# Mutating a two-helix interface: a minibinder against FliS

The target was the flagellar export chaperone FliS from *Chryseomicrobium aureum*.

Target sequence: MYNASQIYQTNAVQTASPQELSLMLYNGCLKFIKLASRALEEKNIEQKHIHLVKAQAIITQFRITLDMDIPISKDLDALYMFINEKLIEANTTNNQETLALAEDLVRELRDTWKTMMTGTVTV

Starting binder: MKKEELKKALKKLEKKFENVSKAADEIIERFRKLAEKFVSTISDDEEKKKVEELFIRIPKHMVEILKDTLEGEKEEVKEELEELE

Here is the predicted structure of the unmutated complex.
Amino acid sequence: MYNASQIYQTNAVQTASPQELSLMLYNGCLKFIKLASRALEEKNIEQKHIHLVKAQAIITQFRITLDMDIPISKDLDALYMFINEKLIEANTTNNQETLALAEDLVRELRDTWKTMMTGTVTV
Amino acid sequence: MKKEELKKALKKLEKKFENVSKAADEIIERFRKLAEKFVSTISDDEEKKKVEELFIRIPKHMVEILKDTLEGEKEEVKEELEELE
């Protein structure tokens, strides 16, 4: 059995634990999706694109750092691929609903990981 | 005293395990509701099935990892207590 810290191969930043880094990246991804959603509402397609590329880069980082020897990692990789597909779809179609669903999914992942690291359930 | 600190840590871990166990169904249900929303935008039946299965497997496995992690931490604390006794 694995604990939460074993799911990702660590590339530790000097000042943050691997668990803290993961939460920072989830929060960053959510920030860029929210900024893209705001930009789309304002019909600023250029800024929406810039923010979504940054959100996709964070998801790609999660995929690259997965330890594929851990059983859940194959399912997580598939889920991250699905998220990126939805971000690309939202970006190419300017679909606010698709973007909102992608945001909800990233948020649920962040909240579940936060629960794993603190032992408390986020409601 | 170190012994009393370990006893307090064990009680805290037991409470965390109870909280996770009580919330497990809610976590699984939130992912299932998300799957329904995503599936409504998908026309291919095989893709729908893959999404539904993935959204079931992920939260169930994450809850299992949470519980196993807390049990492992509880065992570590219990072992330290036994060494002091």
């Amino acid at each position: 059995m694995y604990n939460a810290s074993q799911i990702y191969q660590t590339n530790a930043v000097q000042t943050a634990s691997p668990q803290e880094l993961s939460l920072m990246l989830y929060n960053g991804c959510l920030k860029f999706i929210k900024l893209a959603s705001r930009a789309l509402e304002e019909k600023n397609i250029e800024q929406k694109h810039i923010h979504l590329v940054k959100a996709q880069a964070i998801i790609t980082q999660f995929r690259i750092t997965l330890d594929m020897d851990i059983p859940i990692s194959k399912d997580l990789d598939a889920l991250y691929m699905f998220i990126n597909e939805k971000l690309i779809e939202a970006n190419t179609t300017n679909n606010q609903e698709t973007l909102a669903l992608a945001e909800d999914l990233v948020r649920e992942l962040r909240d579940t990981w936060k629960t794993m690291m603190t032992g408390t359930v986020t409601v | 005293m170190k012994k009393e600190e370990l006893k307090k840590a064990l009680k805290k871990l037991e409470k965390k395990f109870e909280n996770v166990s009580k919330a497990a169904d809610e976590i699984i249900e939130r992912f299932r509701k998300l799957a329904e929303k995503f599936v409504s935008t998908i026309s291919d039946d095989e893709e729908k099935k893959k999404v539904e299965e993935l959204f079931i497997r992920i939260p169930k496995h994450m809850v299992e990892i949470l519980k196993d992690t807390l049990e492992g931490e509880k065992e570590e604390v219990k072992e330290e207590l036994e060494e002091l006794e």

All structures and binding effects here were predicted by computation, and none was measured in an experiment.

## 1. T69->E

Binder T69, on helix 2, only grazed target Y2. Relative to the starting design, T69->E made a poorer predicted binder. The mutant could not be placed reliably on FliS, a result that so faint a contact did not explain. The starting design remained the current lead.

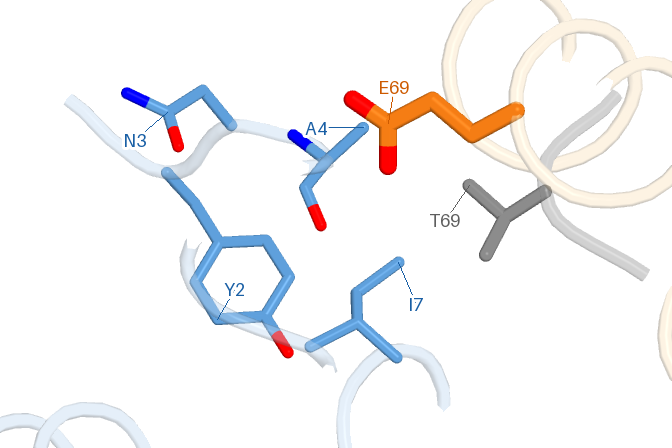
T69->E near target Y2, N3, A4 and I7, with the old side chain gray, the new one orange and target residues blue. Here and below, any dashes link polar atoms that lie close in one sampled model; the discussion ignores those that don't recur across predictions.

## 2. D45->E and I65->W

On binder helix 2, D45 had no lasting target contact, while I65 rested against target I72 and M116. With both mutations in place, modelled binding was stronger than for the current lead.

E45 stayed out of the interface. W65 kept target I72 and exchanged M116 for Y2, while binder N19 and R30 gained hydrogen bonds to the target backbone at G119 and T122, respectively. The broad indole ring plausibly reached more surface, although neither mutation was tested alone. Both were carried forward.

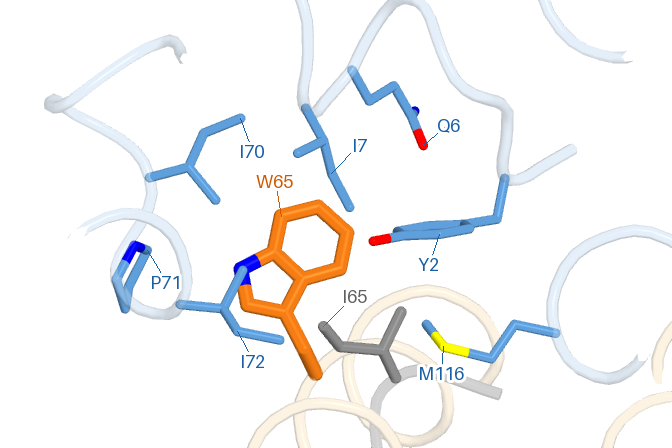
I65->W with target Y2, I7, I72 and M116.

## 3. L34->Y

Binder L34, on helix 1, nestled against target D104, L105 and E108. Predicted affinity with L34->Y was greatly diminished versus the current lead. No dependable binding mode emerged, suggesting that the site could not accommodate a longer, rigid ring with a polar tip. Leucine was kept.

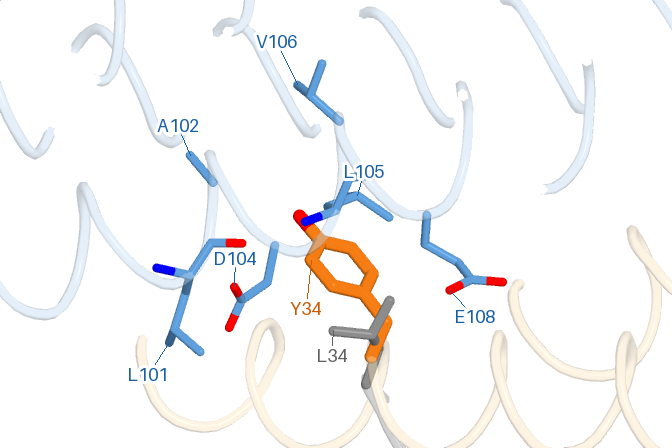
L34->Y laid onto the earlier design's pose, among target L101, D104, L105 and E108.

## 4. F31->M and F38->M

On binder helix 1, F31 touched target E108 and T112, and F38 lay among target F82, K86, L101 and L105. Computed binding under the two mutations was impaired.

M31 merely brushed target T112, and M38 held only F82 and L105. Binder R30 gained a salt bridge to target D111, but binder N19, K37 and V51 lost contacts with target G119, L101 and F82, respectively. Flexible methionines probably filled the space less well than flat rings, though their separate effects were unresolved. Both were dropped.

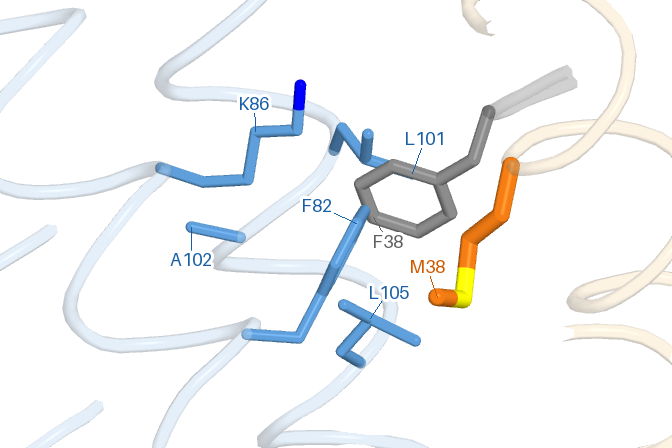
F38->M with target F82, K86, L101 and L105.

## 5. I27->T and L54->Q

Binder I27, on helix 1, met target T112 and T115, while binder L54, on helix 2, met target D75, A78 and L79. Carrying both mutations, the binder was severely impaired in predicted binding relative to the current lead. Its position on FliS became uncertain. Either polar replacement could have disrupted hydrophobic packing, and neither was kept.

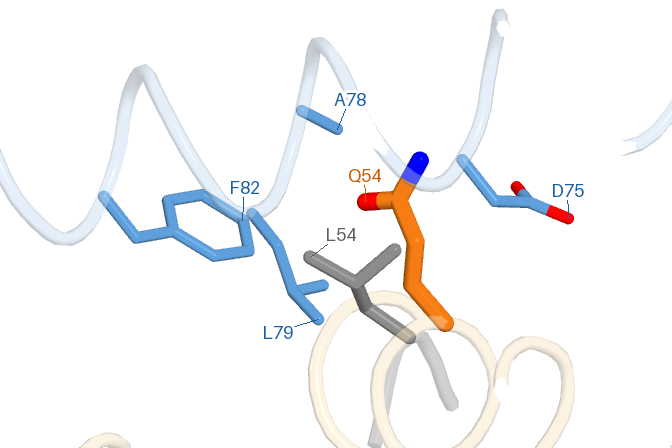
L54->Q with target D75, A78, L79 and F82.

## 6. R30->Q

Binder R30, on helix 1, lay along target E108, formed a salt bridge with it and hydrogen-bonded to the backbone of target T122. Modelled binding after R30->Q was far worse than that of the current lead. No credible complex was found, probably because the shorter, neutral glutamine could not replace the charge pair. Arginine stayed.

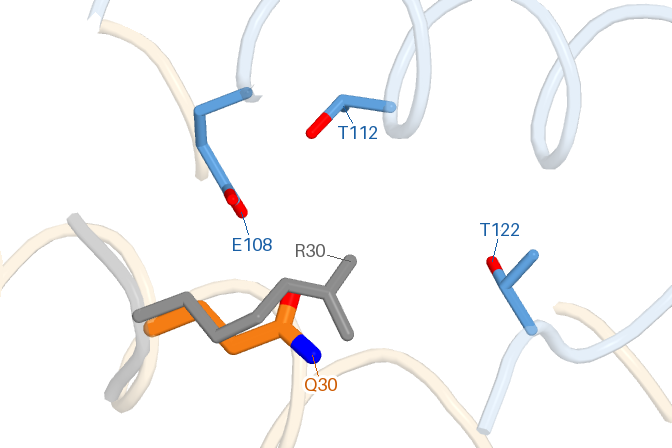
R30->Q with target E108, T112 and T122.

## 7. K16->A

In the current lead, K16 on helix 1 had no persistent target contact. K16->A made the design a poorer predicted binder and was discarded. A16 also lacked a steady partner, while binder E47 came near the similarly charged target E85. Repulsion may have contributed, but the contacts at position 16 offered no explanation.

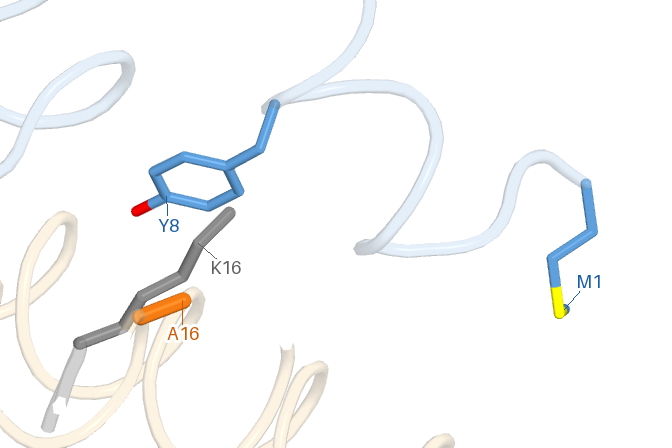
K16->A with target M1 and Y8.

## 8. R57->Y

Binder R57, on helix 2, formed a salt bridge with target D75. With R57->Y in place, computed binding was about the same as for the current lead. Y57 leaned against D75, and binder I58 lost contact with target L76. Ring packing may have offset the missing charge pair, or that pair contributed little. R57 was retained.

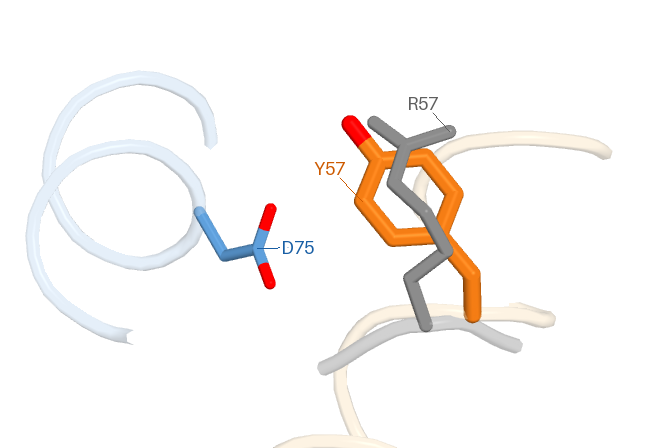
R57->Y beside target D75.

## 9. A23->G and E26->Y

On binder helix 1, A23 contacted target V121, and E26 skimmed target V121 and T122. The double mutant's predicted affinity was diminished versus the current lead. G23 scarcely reached V121, while Y26 settled against target V123. Glycine may have cost both packing and helix stability, but its effect was not isolated. Neither mutation was adopted.

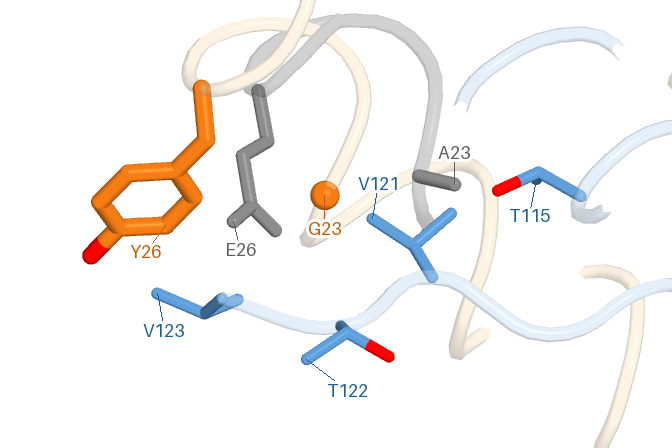
A23->G and E26->Y with target T115, V121, T122 and V123.

## 10. M62->R

Binder M62, on helix 2, sat among target I72, T112 and M116. Predicted binding under M62->R was heavily impaired. The mutant had no well-defined placement, consistent with the cost of burying a charge in largely nonpolar surroundings. Methionine was kept.

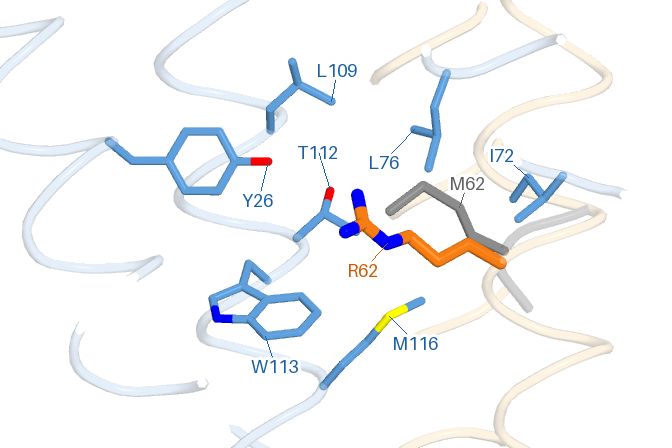
M62->R with target I72, L109, T112, W113 and M116.

## 11. R30->L

Binder R30 still bridged to target E108 and bonded to the T122 backbone. Carrying R30->L, the binder was expected to bind far more weakly than the current lead. No reliable arrangement emerged. Since neither polar glutamine nor hydrophobic leucine could substitute, arginine's charge and reach likely mattered, and it stayed.

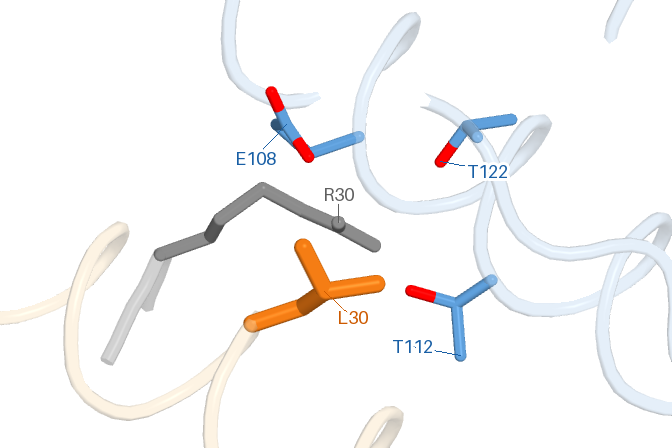
R30->L with target E108, T112 and T122.

## 12. A23->Y and L34->R

On binder helix 1, A23 touched target V121, and L34 touched target D104, L105 and E108. Computed binding after the two mutations was much worse than that of the current lead, and both were dropped. The bound geometry was unresolved. Despite the acidic neighbours, arginine may have fitted poorly against target L105, though tyrosine's bulk at binder position 23 could also have been responsible.

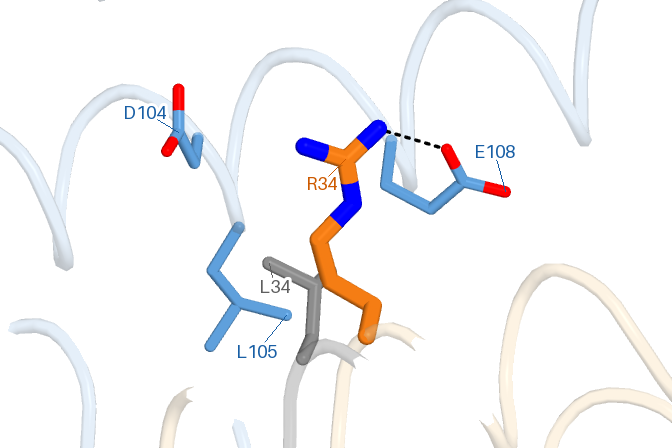
L34->R with target D104, L105 and E108.

## 13. F38->Y

Binder F38 occupied the site lined by target F82, K86, L101 and L105. Relative to the current lead, F38->Y made a far poorer predicted binder. One added hydroxyl left no trustworthy complex, suggesting a snug site without room or a hydrogen-bond partner for it. Phenylalanine was retained.

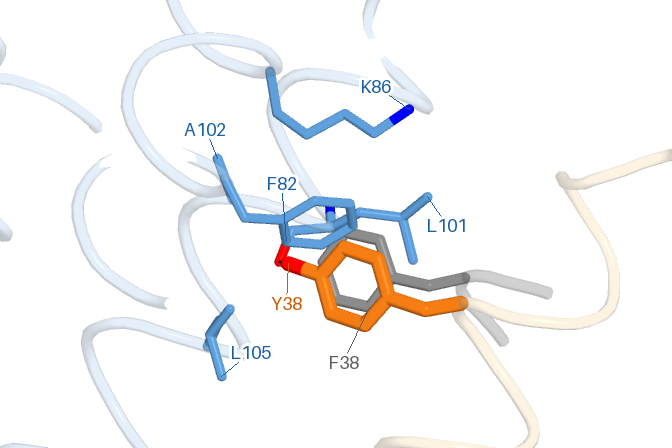
F38->Y with target F82, K86, L101, A102 and L105.

## 14. L66->R

Binder L66, on helix 2, lay against target Y2 and M116. With L66->R in place, modelled binding was far stronger than for the current lead.

R66 hydrogen-bonded to the backbone of target M116 and lay alongside M116 and M117. Binder V20 and V63 now reached target M116, while binder W65 traded target Y2 for M117. Binder M62 lost target M116, and binder R30 lost its bond to target T122. Arginine probably suited this spot because its aliphatic stem could cover the methionines while its tip bonded to backbone near the end of a target helix. This mutant became the current lead.

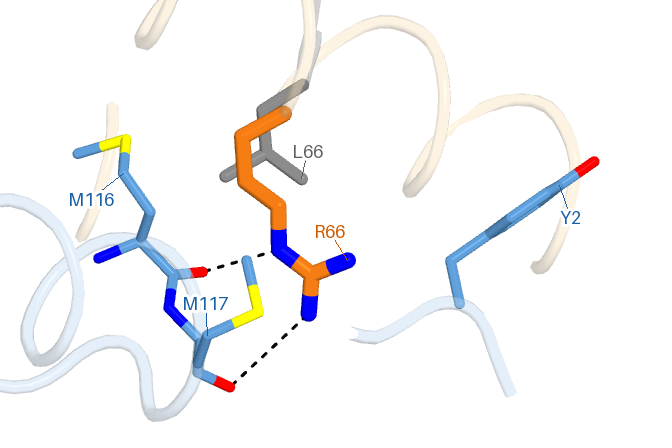
L66->R with target Y2, M116 and M117.

## 15. F31->W and T69->Q

Binder F31 now touched target E108 and L109, while T69 had no stable target contact. With both mutations, predicted affinity stayed at about the level of the current lead.

W31 kept those neighbours, added target L79 and L105, and hydrogen-bonded to target T112. Q69 remained unengaged. Binder K37 gained a salt bridge to target D104 and binder M62 regained target M116, but binder W65 lost target I7. The larger ring apparently fitted, though the pair brought no net benefit and was not carried forward.

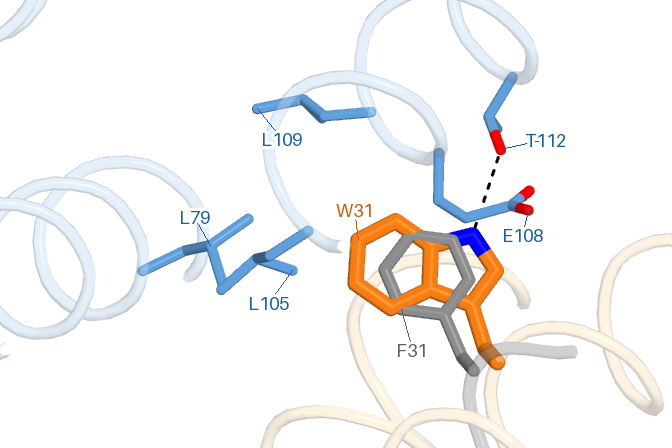
F31->W with target L79, L105, E108, L109 and T112.

## 16. V51->M

Binder V51, on helix 2, abutted target F82. Computed binding under V51->M was impaired. M51 still touched F82, and binder K37 paired with target D104, but binder F55 lost F82 and binder H61 lost a hydrogen bond to target D75. The longer side chain may have nudged helix 2 out of position. Valine stayed.

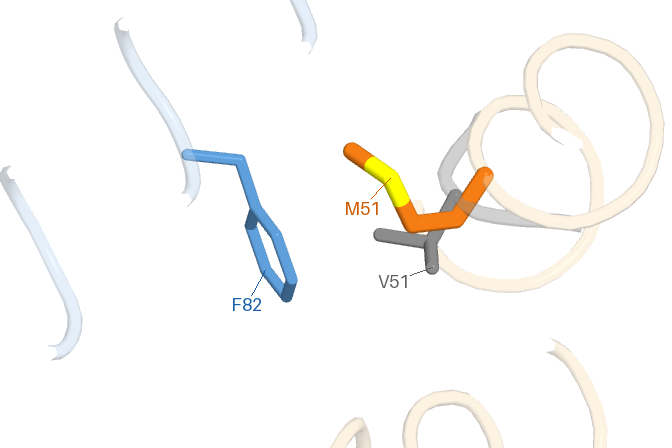
V51->M beside target F82.

## 17. L34->Y and E73->A

Binder L34 still contacted target D104, L105 and E108, whereas E73, on binder helix 2, had no consistent target partner. Predicted binding after both mutations was far worse than that of the current lead, and neither was kept. No convincing complex formed. Tyrosine was the likely cause, since L34->Y alone had behaved similarly in mutant 3.

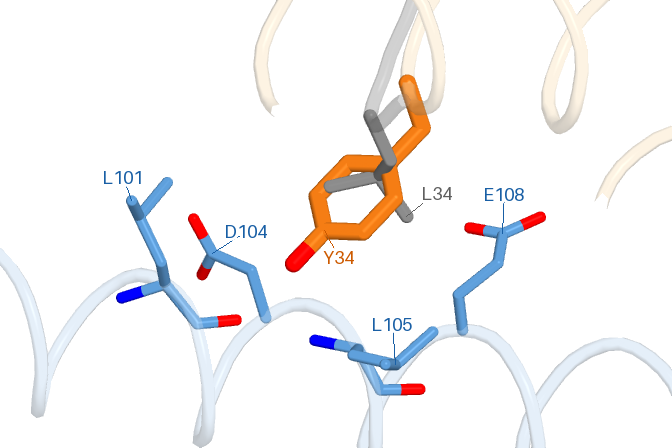
L34->Y with target L101, D104, L105 and E108.

## The best design and what FliS wants

Mutant 14, carrying D45->E, I65->W and L66->R, was the best overall. It had a confidently modelled interface and was predicted to bind far better than the starting design.

Final binder: MKKEELKKALKKLEKKFENVSKAADEIIERFRKLAEKFVSTISDEEEKKKVEELFIRIPKHMVEWRKDTLEGEKEEVKEELEELE

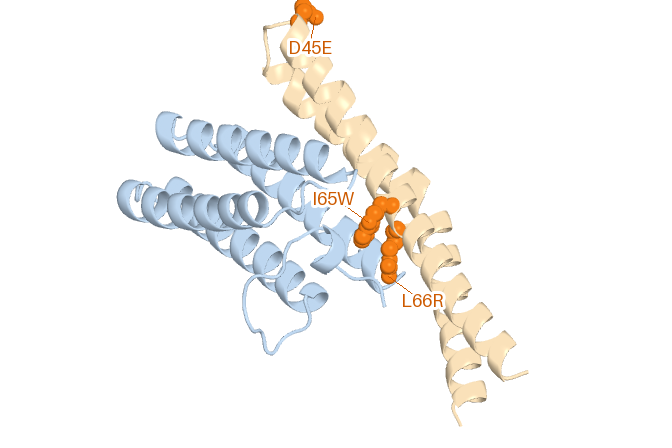
The whole final complex, with the target pale blue, the binder pale orange and side chains that differ from the start as orange spheres.

The predictions favored a closely fitted hydrophobic core against target L79, F82 and L105, with leucine at binder position 34, phenylalanine at 38 and compact valine at 51. Binder F55 and I58 shared that surface but were never mutated. Methionine was preferred to arginine at 62. Paired mutations suggested, less firmly, an aromatic ring at 31 and nonpolar side chains at 27 and 54.

Around the core, the predictions favored arginine at binder position 30 to pair with target E108, arginine at 66 to reach the target M116 backbone, and probably tryptophan at 65. Binder position 57 accepted either arginine or tyrosine.

They argued against tyrosine at binder positions 34 and 38, a charge at 62 and neutral replacements at 30. K16->A and T69->E were also disfavored, although those positions made little or no contact with the target.